A nanobody against the chi subunit of DNA polymerase III

The surface this nanobody covers is a patchwork of helix and loop, with exposed aromatic side chains set among acidic and polar ones. It belongs to the chi subunit of DNA polymerase III from Gammaproteobacteria.

Target sequence: MTRIDFYLLSSKHANASERTACRLAEKAYNLRHAIYIHTGSQQRTAQMDNLLWTFRDGSFIPHQMHGQDESHNSPVIIGHQTSPDEELTTHHQLLINLDQTVPSFFSRFERVAEIVSADEQQRQAARERFRFYRERGYELETHELAG

Starting nanobody: QVQLVESGGGLVQAGDSLRLSCAASGRTISNVYDGWFRQALGKEREFVAVITDSGGRTYYTDSVKGRFTISRDNAKNTVYLQMNSLKPEDTAVYYCARREVSYYPSTGRYDLYEYWGQGTQVTVSS

The predicted pose of the binder on its target:
């Protein structure tokens, strides 16, 4: 059954959520896990694609955007689609959610990392996602990060 | 096994250009990422540029955007870094790197292969 981890950030820095996603992706990548980063838009997908190359000096995490290429053989895929497709059959170990809603395909993953910025509107949306998982009996854990 | 050999480094004046080459040998798999990194004396190695296998997309660190261009010649299995408008701050040992990814559908996991060249010195005097 999918395990859910909520990461509550205290930093109000504009990129705090995105940088946290990069650090979580790097950690899972070093464990040889296949990762899908779900964003809320094409703009955020492109931002994450660029940030994964530059977020830390010496970073070299192979990644690609969903739909960018014929095959999705990179350990990290970044996307904003609302339904599962063929590349998600290869990336079932970690879903990192940067969107404000729960993706319909979340239960195909072993683990979901829910990232919650310090912004109050985004925290309210996160309470809705937390309730969604709790009402369905998923195991939840909350982590407070400085961001 | 893949081996990477850099060449083209040297001593130049500020404003000059240099072209670094990274010749790769050995068997190549799909989904290959080639990059250039640099390490100045007393500093950590930093990302400079990467070119992806799929689509040939390129990415650069902010300090080199507009001055440096990464490219790949698949026929020669060689990656280049064209460095224009060089500054003293670009002085470093430049390393090429290759990351290869093998995906295993049965386990949903990846094997990662990482190769580094020996480095080539670039020195930019004022």
């Amino acid at each position: 059954m999918t395990r859910i981890d909520f990461y509550l950030l205290s930093s109000k820095h504009a990129n705090a959520s995105e940088r946290t996603a990069c650090r979580l992706a790097e950690k899972a990548y070093n464990l040889r896990h296949a990762i899908y980063i779900h964003t809320g838009s094409q703009q955020r997908t492109a931002q994450m694609d660029n940030l994964l190359w530059t977020f830390r000096d010496g970073s070299f995490i192979p990644h690609q955007m969903h739909g960018q290429d014929e095959s999705h053989n990179s350990p990290v895929i970044i996307g904003h689609q609302t339904s599962p497709d063929e590349e998600l059959t290869t990336h079932h170990q970690l879903l990192i959610n940067l969107d404000q809603t729960v993706p319909s395909f979340f239960s195909r993953f072993e683990r979901v990392a829910e990232i919650v910025s310090a912004d109050e509107q985004q925290r309210q949306a996160a309470r809705e996602r937390f309730r969604f998982y709790r009402e369905r009996g998923y195991e939840l854990e909350t982590h407070e990060l400085a961001g | 096994q893949v081996q990477l050999v850099e060449s083209g480094g040297g001593l130049v004046q500020a404003g000059d250009s240099l072209r670094l080459s990274c010749a790769a040998s050995g068997r190549t798999i799909s989904n290959v990422y080639d990059g250039w990194f640099r390490q100045a004396l007393g500093k950590e190695r930093e990302f400079v540029a990467v070119i992806t296998d799929s689509g040939g997309r390129t990415y650069y660190t902010d300090s080199v955007k507009g001055r440096f261009t990464i490219s790949r010649d698949n026929a020669k299995n060689t990656v280049y870094l064209q460095m224009n408008s060089l500054k003293p701050e670009d002085t470093a040992v430049y390393y090429c790197a290759r990351r290869e990814v093998s995906y295993y559908p049965s386990t949903g996991r990846y094997d990662l292969y990482e190769y580094w060249g020996q480095g080539t010195q670039v020195t930019v005097s004022s």

Numbering runs sequentially along each chain and follows no antibody scheme. The structures and binding effects are all model predictions, so experiments could tell a different story. Every change is made in the binder and compared with the working design, the best one so far.

Trial 1. Consider I29L and R99Q. The binder's I29, in CDR1, has no steady contact, while R99 in CDR3 hydrogen-bonds to the target's Y29 and F60 backbone and rests against F60 and P62. Together the changes are predicted to improve binding, and both enter the working design. Q99 keeps the same contacts, so these apparently need no positive charge, and L29 still makes none. The contacts do not explain the gain.

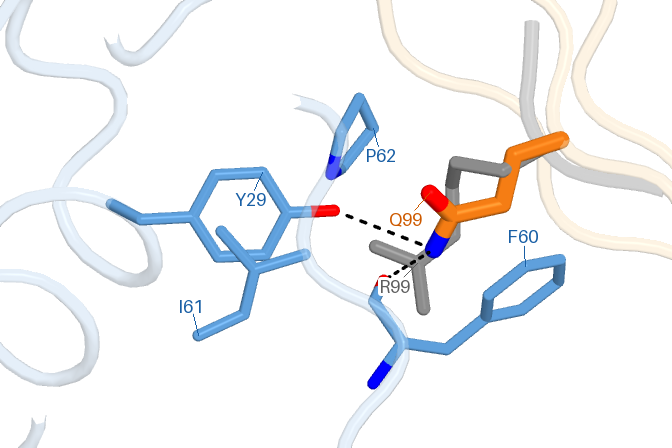
R99Q beside the target's Y29, F60 and P62, with the old side chain gray, the new one orange and target residues blue. Dashes in these pictures mark polar contacts in a single prediction; some don't hold up in repeat predictions, and the text doesn't count them.

Trial 2. S54G removes a CDR2 side chain touching the target's D69, and Y110F trims a CDR3 tyrosine lying against the target's P75. The predicted hold is about the same, so neither is kept. G54 loses its contact, while F110 spreads over the target's A34, N73, S74, P75 and H91. The tyrosine hydroxyl looks dispensable, though a gain and a loss could be cancelling.

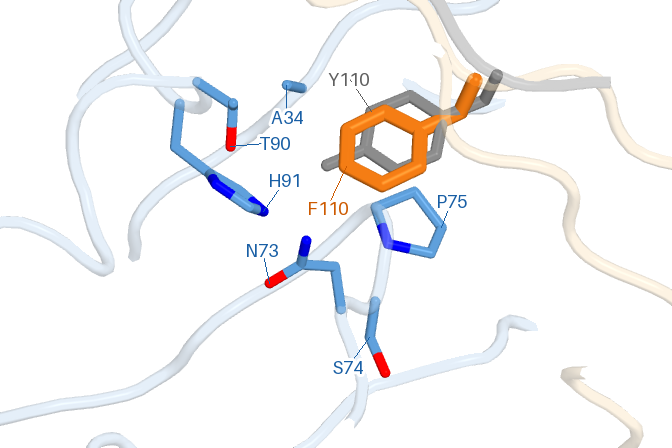
Y110F with the target's A34, N73, S74, P75 and H91.

Trial 3. R57P and Y59M both alter CDR2. The binder's R57 touches the target's Q68 and forms a salt bridge with D69, while Y59 hydrogen-bonds to the target's D49 and leans on W53. The pair seems to hurt predicted binding and is dropped. P57 still touches Q68, and M59 meets the target's N50 and W53, but the polar links to both aspartates are gone, which probably accounts for the loss.

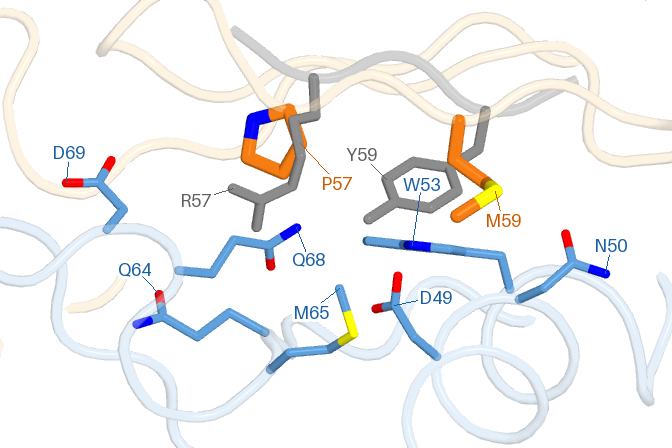
Y59M and R57P near the target's D49, N50, W53, Q68 and D69.

Trial 4. Y59F removes the hydroxyl that reaches the target's D49, and Y110H puts a smaller, more polar ring where tyrosine meets the target's P75. Given both, the binder is expected to bind far worse, and the working design stands. No reliable bound arrangement emerges, so there are no new contacts to read. Either the missing hydrogen bond or the reduced hydrophobic surface could be responsible.

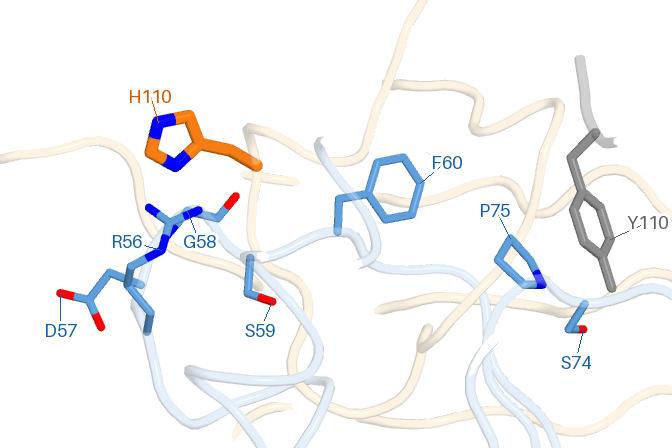
Y110H laid onto the earlier design's pose, with the target's F60, S74 and P75.

Trial 5. G55Q adds a side chain where CDR2 just grazes the target's D69, and D111S replaces a CDR3 residue with no lasting contact. Predicted affinity is essentially unaltered, and neither change stays. Q55 hydrogen-bonds to the backbone of the target's Q68, and the binder's S54 to D69, while S111 finds no partner. Exposed hydrogen bonds may do little more than replace those made with water.

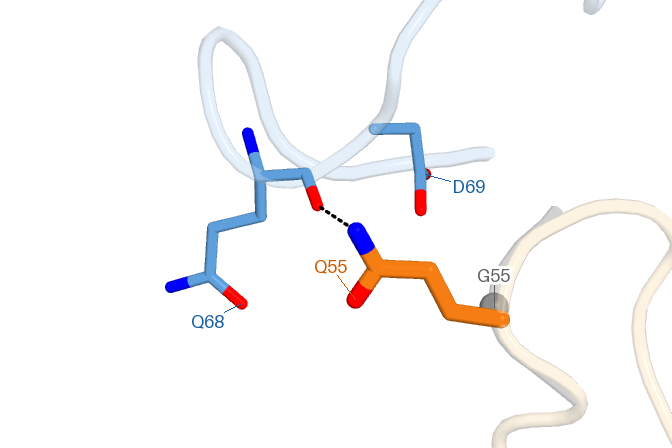
G55Q beside the target's Q68 and D69.

Trial 6. Take V50I and Y103L. The binder's V50 sits against the target's W53, and Y103 in CDR3 against the target's N73 and T90. This combination tends to worsen computed binding and is set aside. The nanobody docks differently, with I50 out of steady contact and L103 on the target's L24. Even modest hydrophobic swaps may upset the original fit, although the shift obscures which one matters.

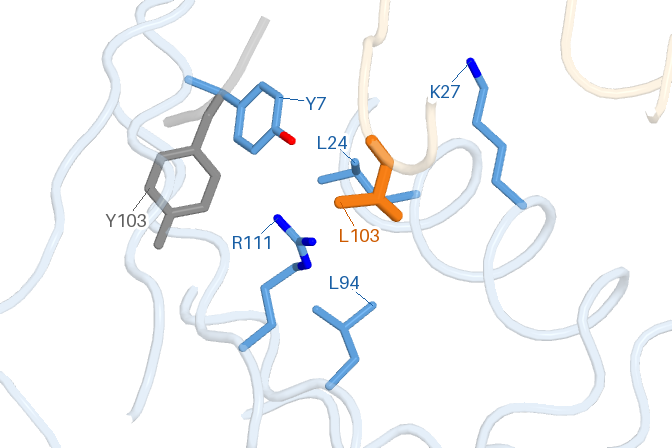
Y103L, with the old binder laid onto the new pose, near the target's Y7, L24 and K27.

Trial 7. Y103R and Y110Q replace the CDR3 rings that touch the target's N73 and T90, and its P75, respectively. With them, the modelled hold loosens greatly, and both are discarded. The binder has no dependable placement. Flexible polar chains may be poor substitutes for flat rings on this part of the target.

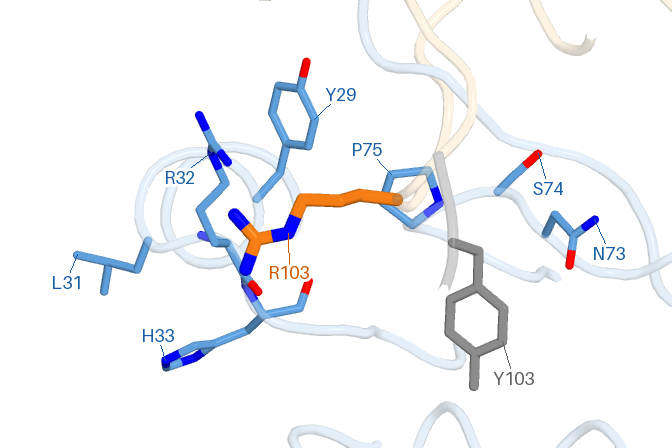
Y103R laid onto the earlier design's pose, with the target's R32, H33, N73 and P75.

Trial 8. Y33R, G35D, V50R and Y103N come together. The binder's Y33, in CDR1, nestles against the target's W53, F60 and P62 and hydrogen-bonds to S74. G35 brushes the target's F60, V50 meets W53, and Y103 meets N73 and T90. The set appears to hurt predicted binding badly and is not kept. The complex is too uncertain to inspect, but burying charges against W53 and F60 would plausibly be costly.

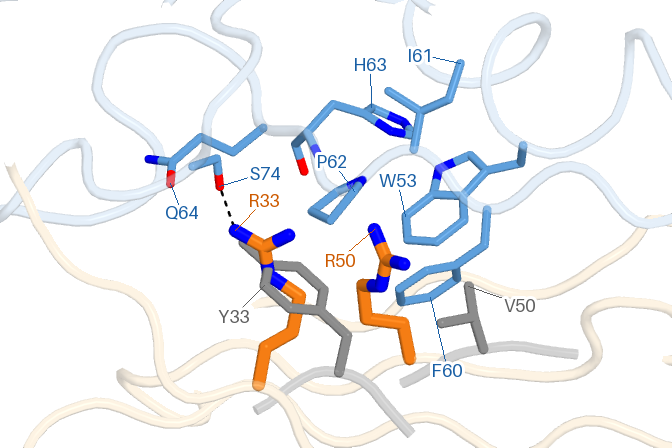
Y33R and V50R near the target's W53, F60, P62 and S74.

Trial 9. Y33S and Y110D replace the rings on the target's W53, F60 and P62 cluster and on its P75. They come with R98Y, at a position skimming the target's F60, and E114L, at one with no steady contact. This binder will likely bind far worse, so the working design stays. Its position on the target is unresolved. Losing both rings is a reasonable suspect, but no change is isolated.

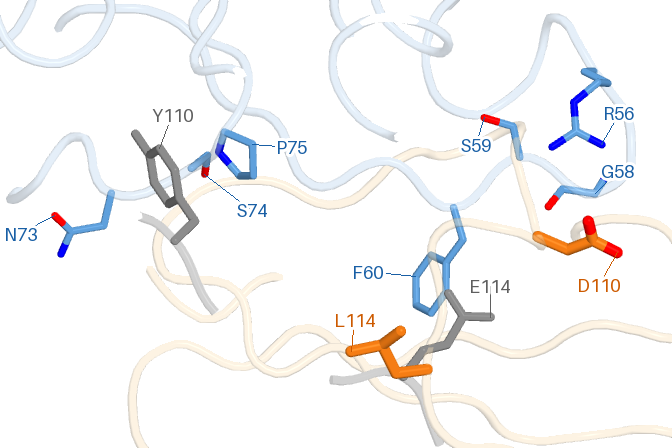
Y110D and E114L laid onto the earlier design's pose, with the target's F60, S74 and P75.

Trial 10. Y59R replaces the tyrosine on the target's D49 and W53, and E114L again alters a residue without a steady partner. The pair sharply decreases predicted affinity and is dropped. No convincing complex forms. Arginine might seem a natural match for D49, but it may fit less well along W53, and E114L could also disturb CDR3.

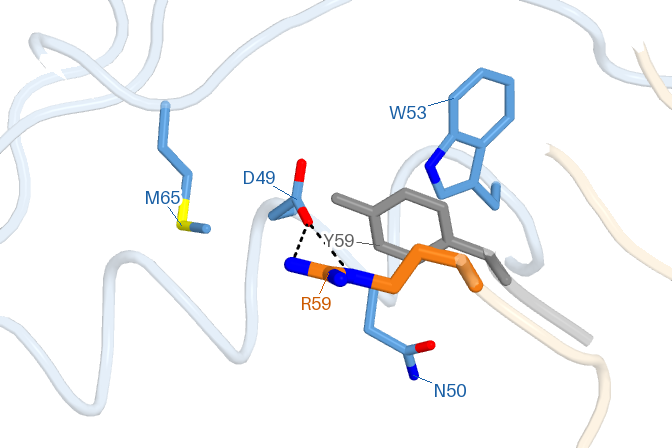
Y59R with the target's D49, N50 and W53.

Trial 11. Consider two histidines, G55H and L112H. The binder's G55 only grazes the target's D69, and L112 in CDR3 lies against the target's Y29 and R32. The pair is predicted to improve binding and joins the working design. H55 touches D69 and hydrogen-bonds to it, while H112 stays against Y29 and hydrogen-bonds to its side chain and backbone. The binder's G108 backbone also reaches the target's Q93. Rings that both pack and hydrogen-bond may suit these polar edges, though the credit is shared.

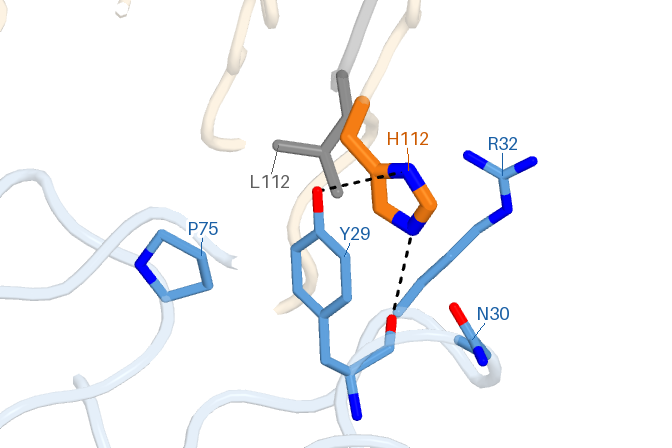
L112H with the target's Y29, N30 and R32.

Trial 12. The changes are S54N, A97L, R109L and Y110W. The binder's S54 hydrogen-bonds to the target's D69, A97 touches F60, and R109 lies against R32 while bonding to the L31 backbone. Y110 by now covers the target's A34, N73, S74, P75 and H91, with backbone bonds involving R32 and S74. With all four, the predicted hold tightens, and they are carried forward. N54 touches D69, L97 meets F60, L109 stays on R32, and W110 keeps most of the tyrosine's footprint and its backbone pairing with R32. Larger hydrophobic side chains and less positive charge beside R32 may both contribute.

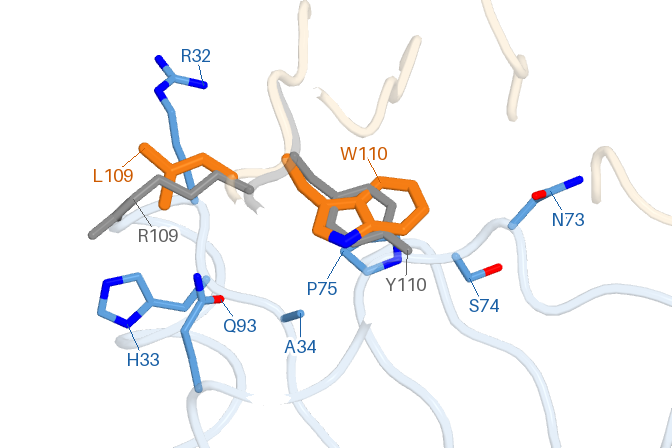
Y110W and R109L with the target's R32, A34, N73, S74 and P75.

Trial 13. D53S replaces a CDR2 residue with no steady contact, and N54S restores serine where asparagine touches the target's D69. These seem not to matter for predicted binding, and the working design is unchanged. S53 makes no lasting contact and S54 still touches D69, suggesting that asparagine contributed little to the previous gain.

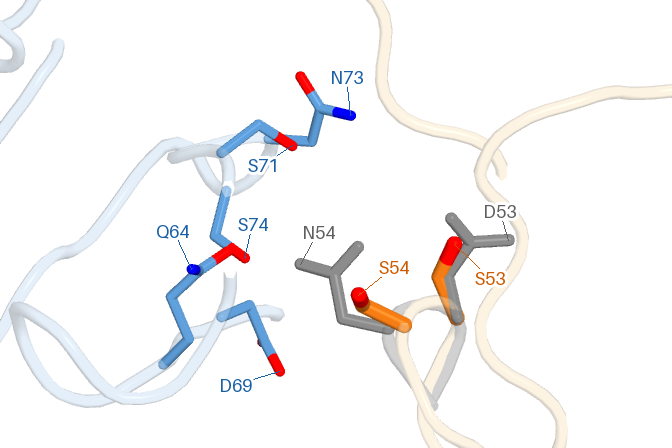
N54S and D53S near the target's Q64, D69 and S71.

Trial 14. Y33D replaces the ring on the target's W53, F60, P62 and S74, while N54S again shortens the residue beside D69. Given these, the binder is expected to bind worse, and neither is kept. S54 hydrogen-bonds to D69, but D33 retains only F60. Since N54S was tolerated in trial 13, the likelier cause is a short, charged side chain on a hydrophobic patch.

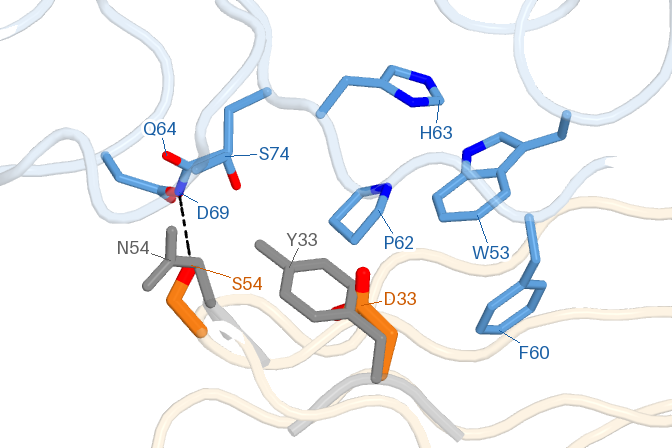
Y33D and N54S with the target's W53, F60, P62, D69 and S74.

Trial 15. Y33A removes that same ring, and R57K replaces the arginine that hydrogen-bonds to the target's Q68 and pairs with D69. Computed affinity falls steeply, and both are discarded. A33 reaches only the target's F60, and K57 turns to form a salt bridge with D49. Lysine preserves the charge but apparently not arginine's hydrogen-bonding geometry, so both sites may suffer.

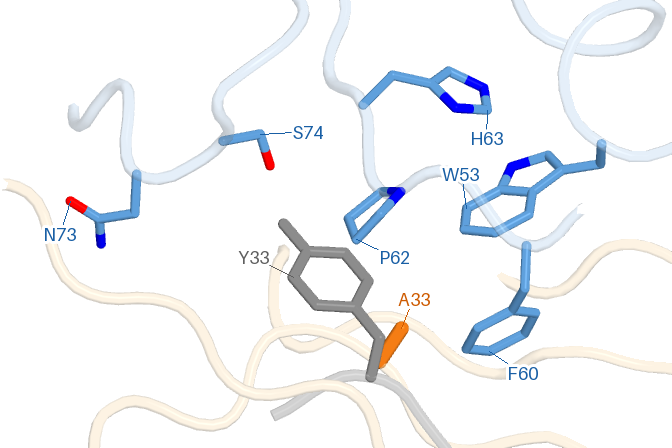
Y33A with the target's W53, F60, P62 and S74.

Trial 16. Take N54D, at the residue touching the target's D69, and Y59Q, at the tyrosine bonded to D49 and lying along N50 and W53. They tend to worsen predicted binding and are left out. D54 puts a negative charge beside D69, and Q59 keeps only W53. Both repulsion and the lost hydrogen bond are plausible causes.

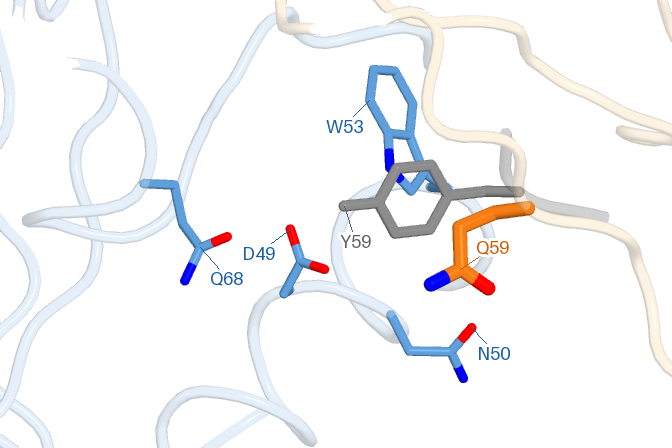
Y59Q with the target's D49, N50 and W53.

Trial 17. Y33L, D34N, R57K and H112R are combined. The binder's Y33 contacts the target's W53, F60, P62 and S74, D34 brushes F60, R57 holds Q68 and D69, and H112 meets Y29 and R32. The modelled hold loosens greatly, so the working design stands. L33 keeps the hydrophobic contacts but loses S74, N34 has no steady partner, and K57 again turns to D49. R112 hydrogen-bonds to the target's Y29 and N30 but leaves R32. The new polar links apparently cannot replace the old ones.

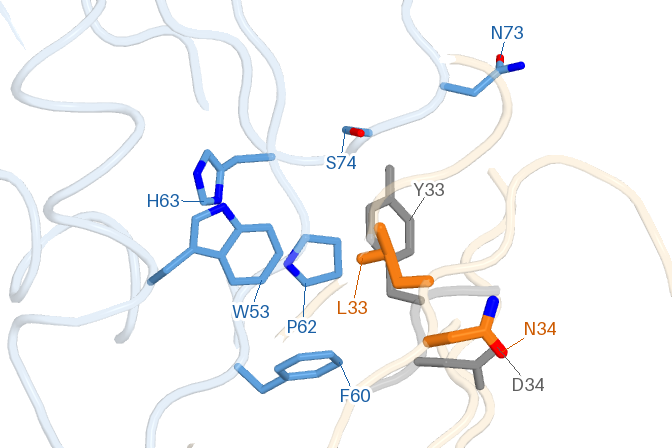
Y33L and D34N near the target's W53, F60, P62 and S74.

Trial 18. T52D alters a CDR2 residue just touching the target's W53. W110P replaces the ring spread over the target's A34, N73, S74 and P75, whose backbone pairs with R32. The pair seems to hurt predicted binding severely and is dropped. D52 sits near the like-charged target D69, and P110 touches the target's R32, H33 and A34 but abandons N73 through P75. Proline lacks both a broad ring and a backbone NH, and the R32 pairing disappears, probably compounding the repulsion.

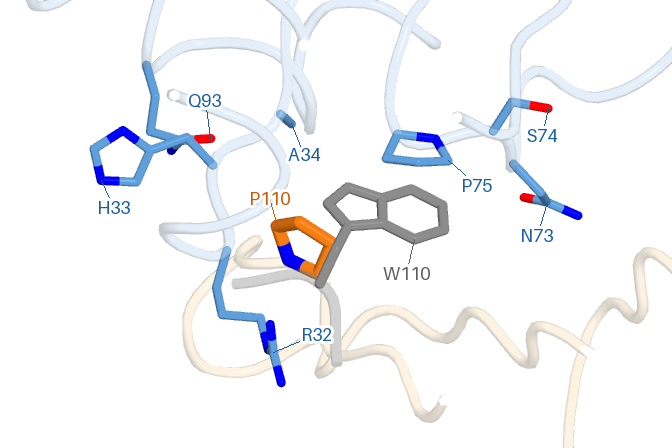
W110P with the target's R32, H33, A34, N73, S74 and P75.

The best design overall comes from trial 12 and is predicted to bind far better than the start, with a confidently modelled interface. It carries I29L, S54N, G55H, A97L, R99Q, R109L, Y110W and L112H.

Final sequence: QVQLVESGGGLVQAGDSLRLSCAASGRTLSNVYDGWFRQALGKEREFVAVITDNHGRTYYTDSVKGRFTISRDNAKNTVYLQMNSLKPEDTAVYYCLRQEVSYYPSTGLWDHYEYWGQGTQVTVSS

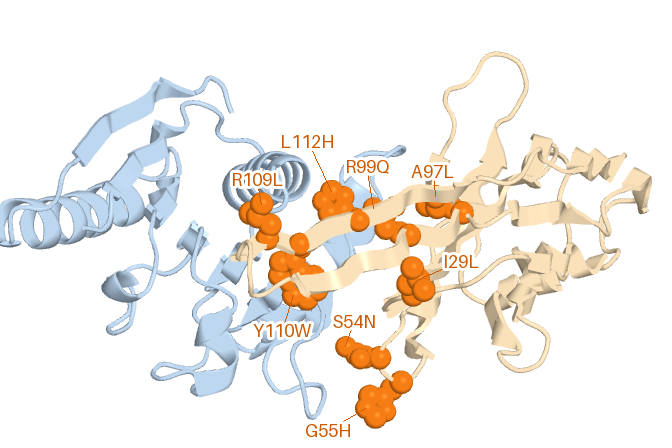
The whole final complex, with the target pale blue, the binder pale orange and side chains that differ from the start as orange spheres.

What the predictions favor on this target is, first, hydrophobic cover for its W53, F60 and P62. The binder's Y33 supplies this while also hydrogen-bonding to the target's S74, supported by V50, L97 and the framework residues F37 and F47. The target's A34 and N73 through P75 appear to want a large hydrophobic ring at binder position 110, where tyrosine, phenylalanine and tryptophan all serve. Every variant replacing the binder's Y103, beside the target's T90, fares worse.

Around the edges, the predictions favor specific polar partners: binder Y59 for the target's D49 and W53, and binder R57 for Q68 and D69. Binder H55 beside D69, and Q99 and H112 beside the target's Y29, belong to improving combinations. Binder position 54 accepts serine or asparagine.

The modelled results argue against small or charged residues at binder positions 33 and 110, replacing Y59, swapping R57 for lysine, and adding acids near the target's D69. Because the changes came in groups, these preferences are inferences, best supported where several trials agree.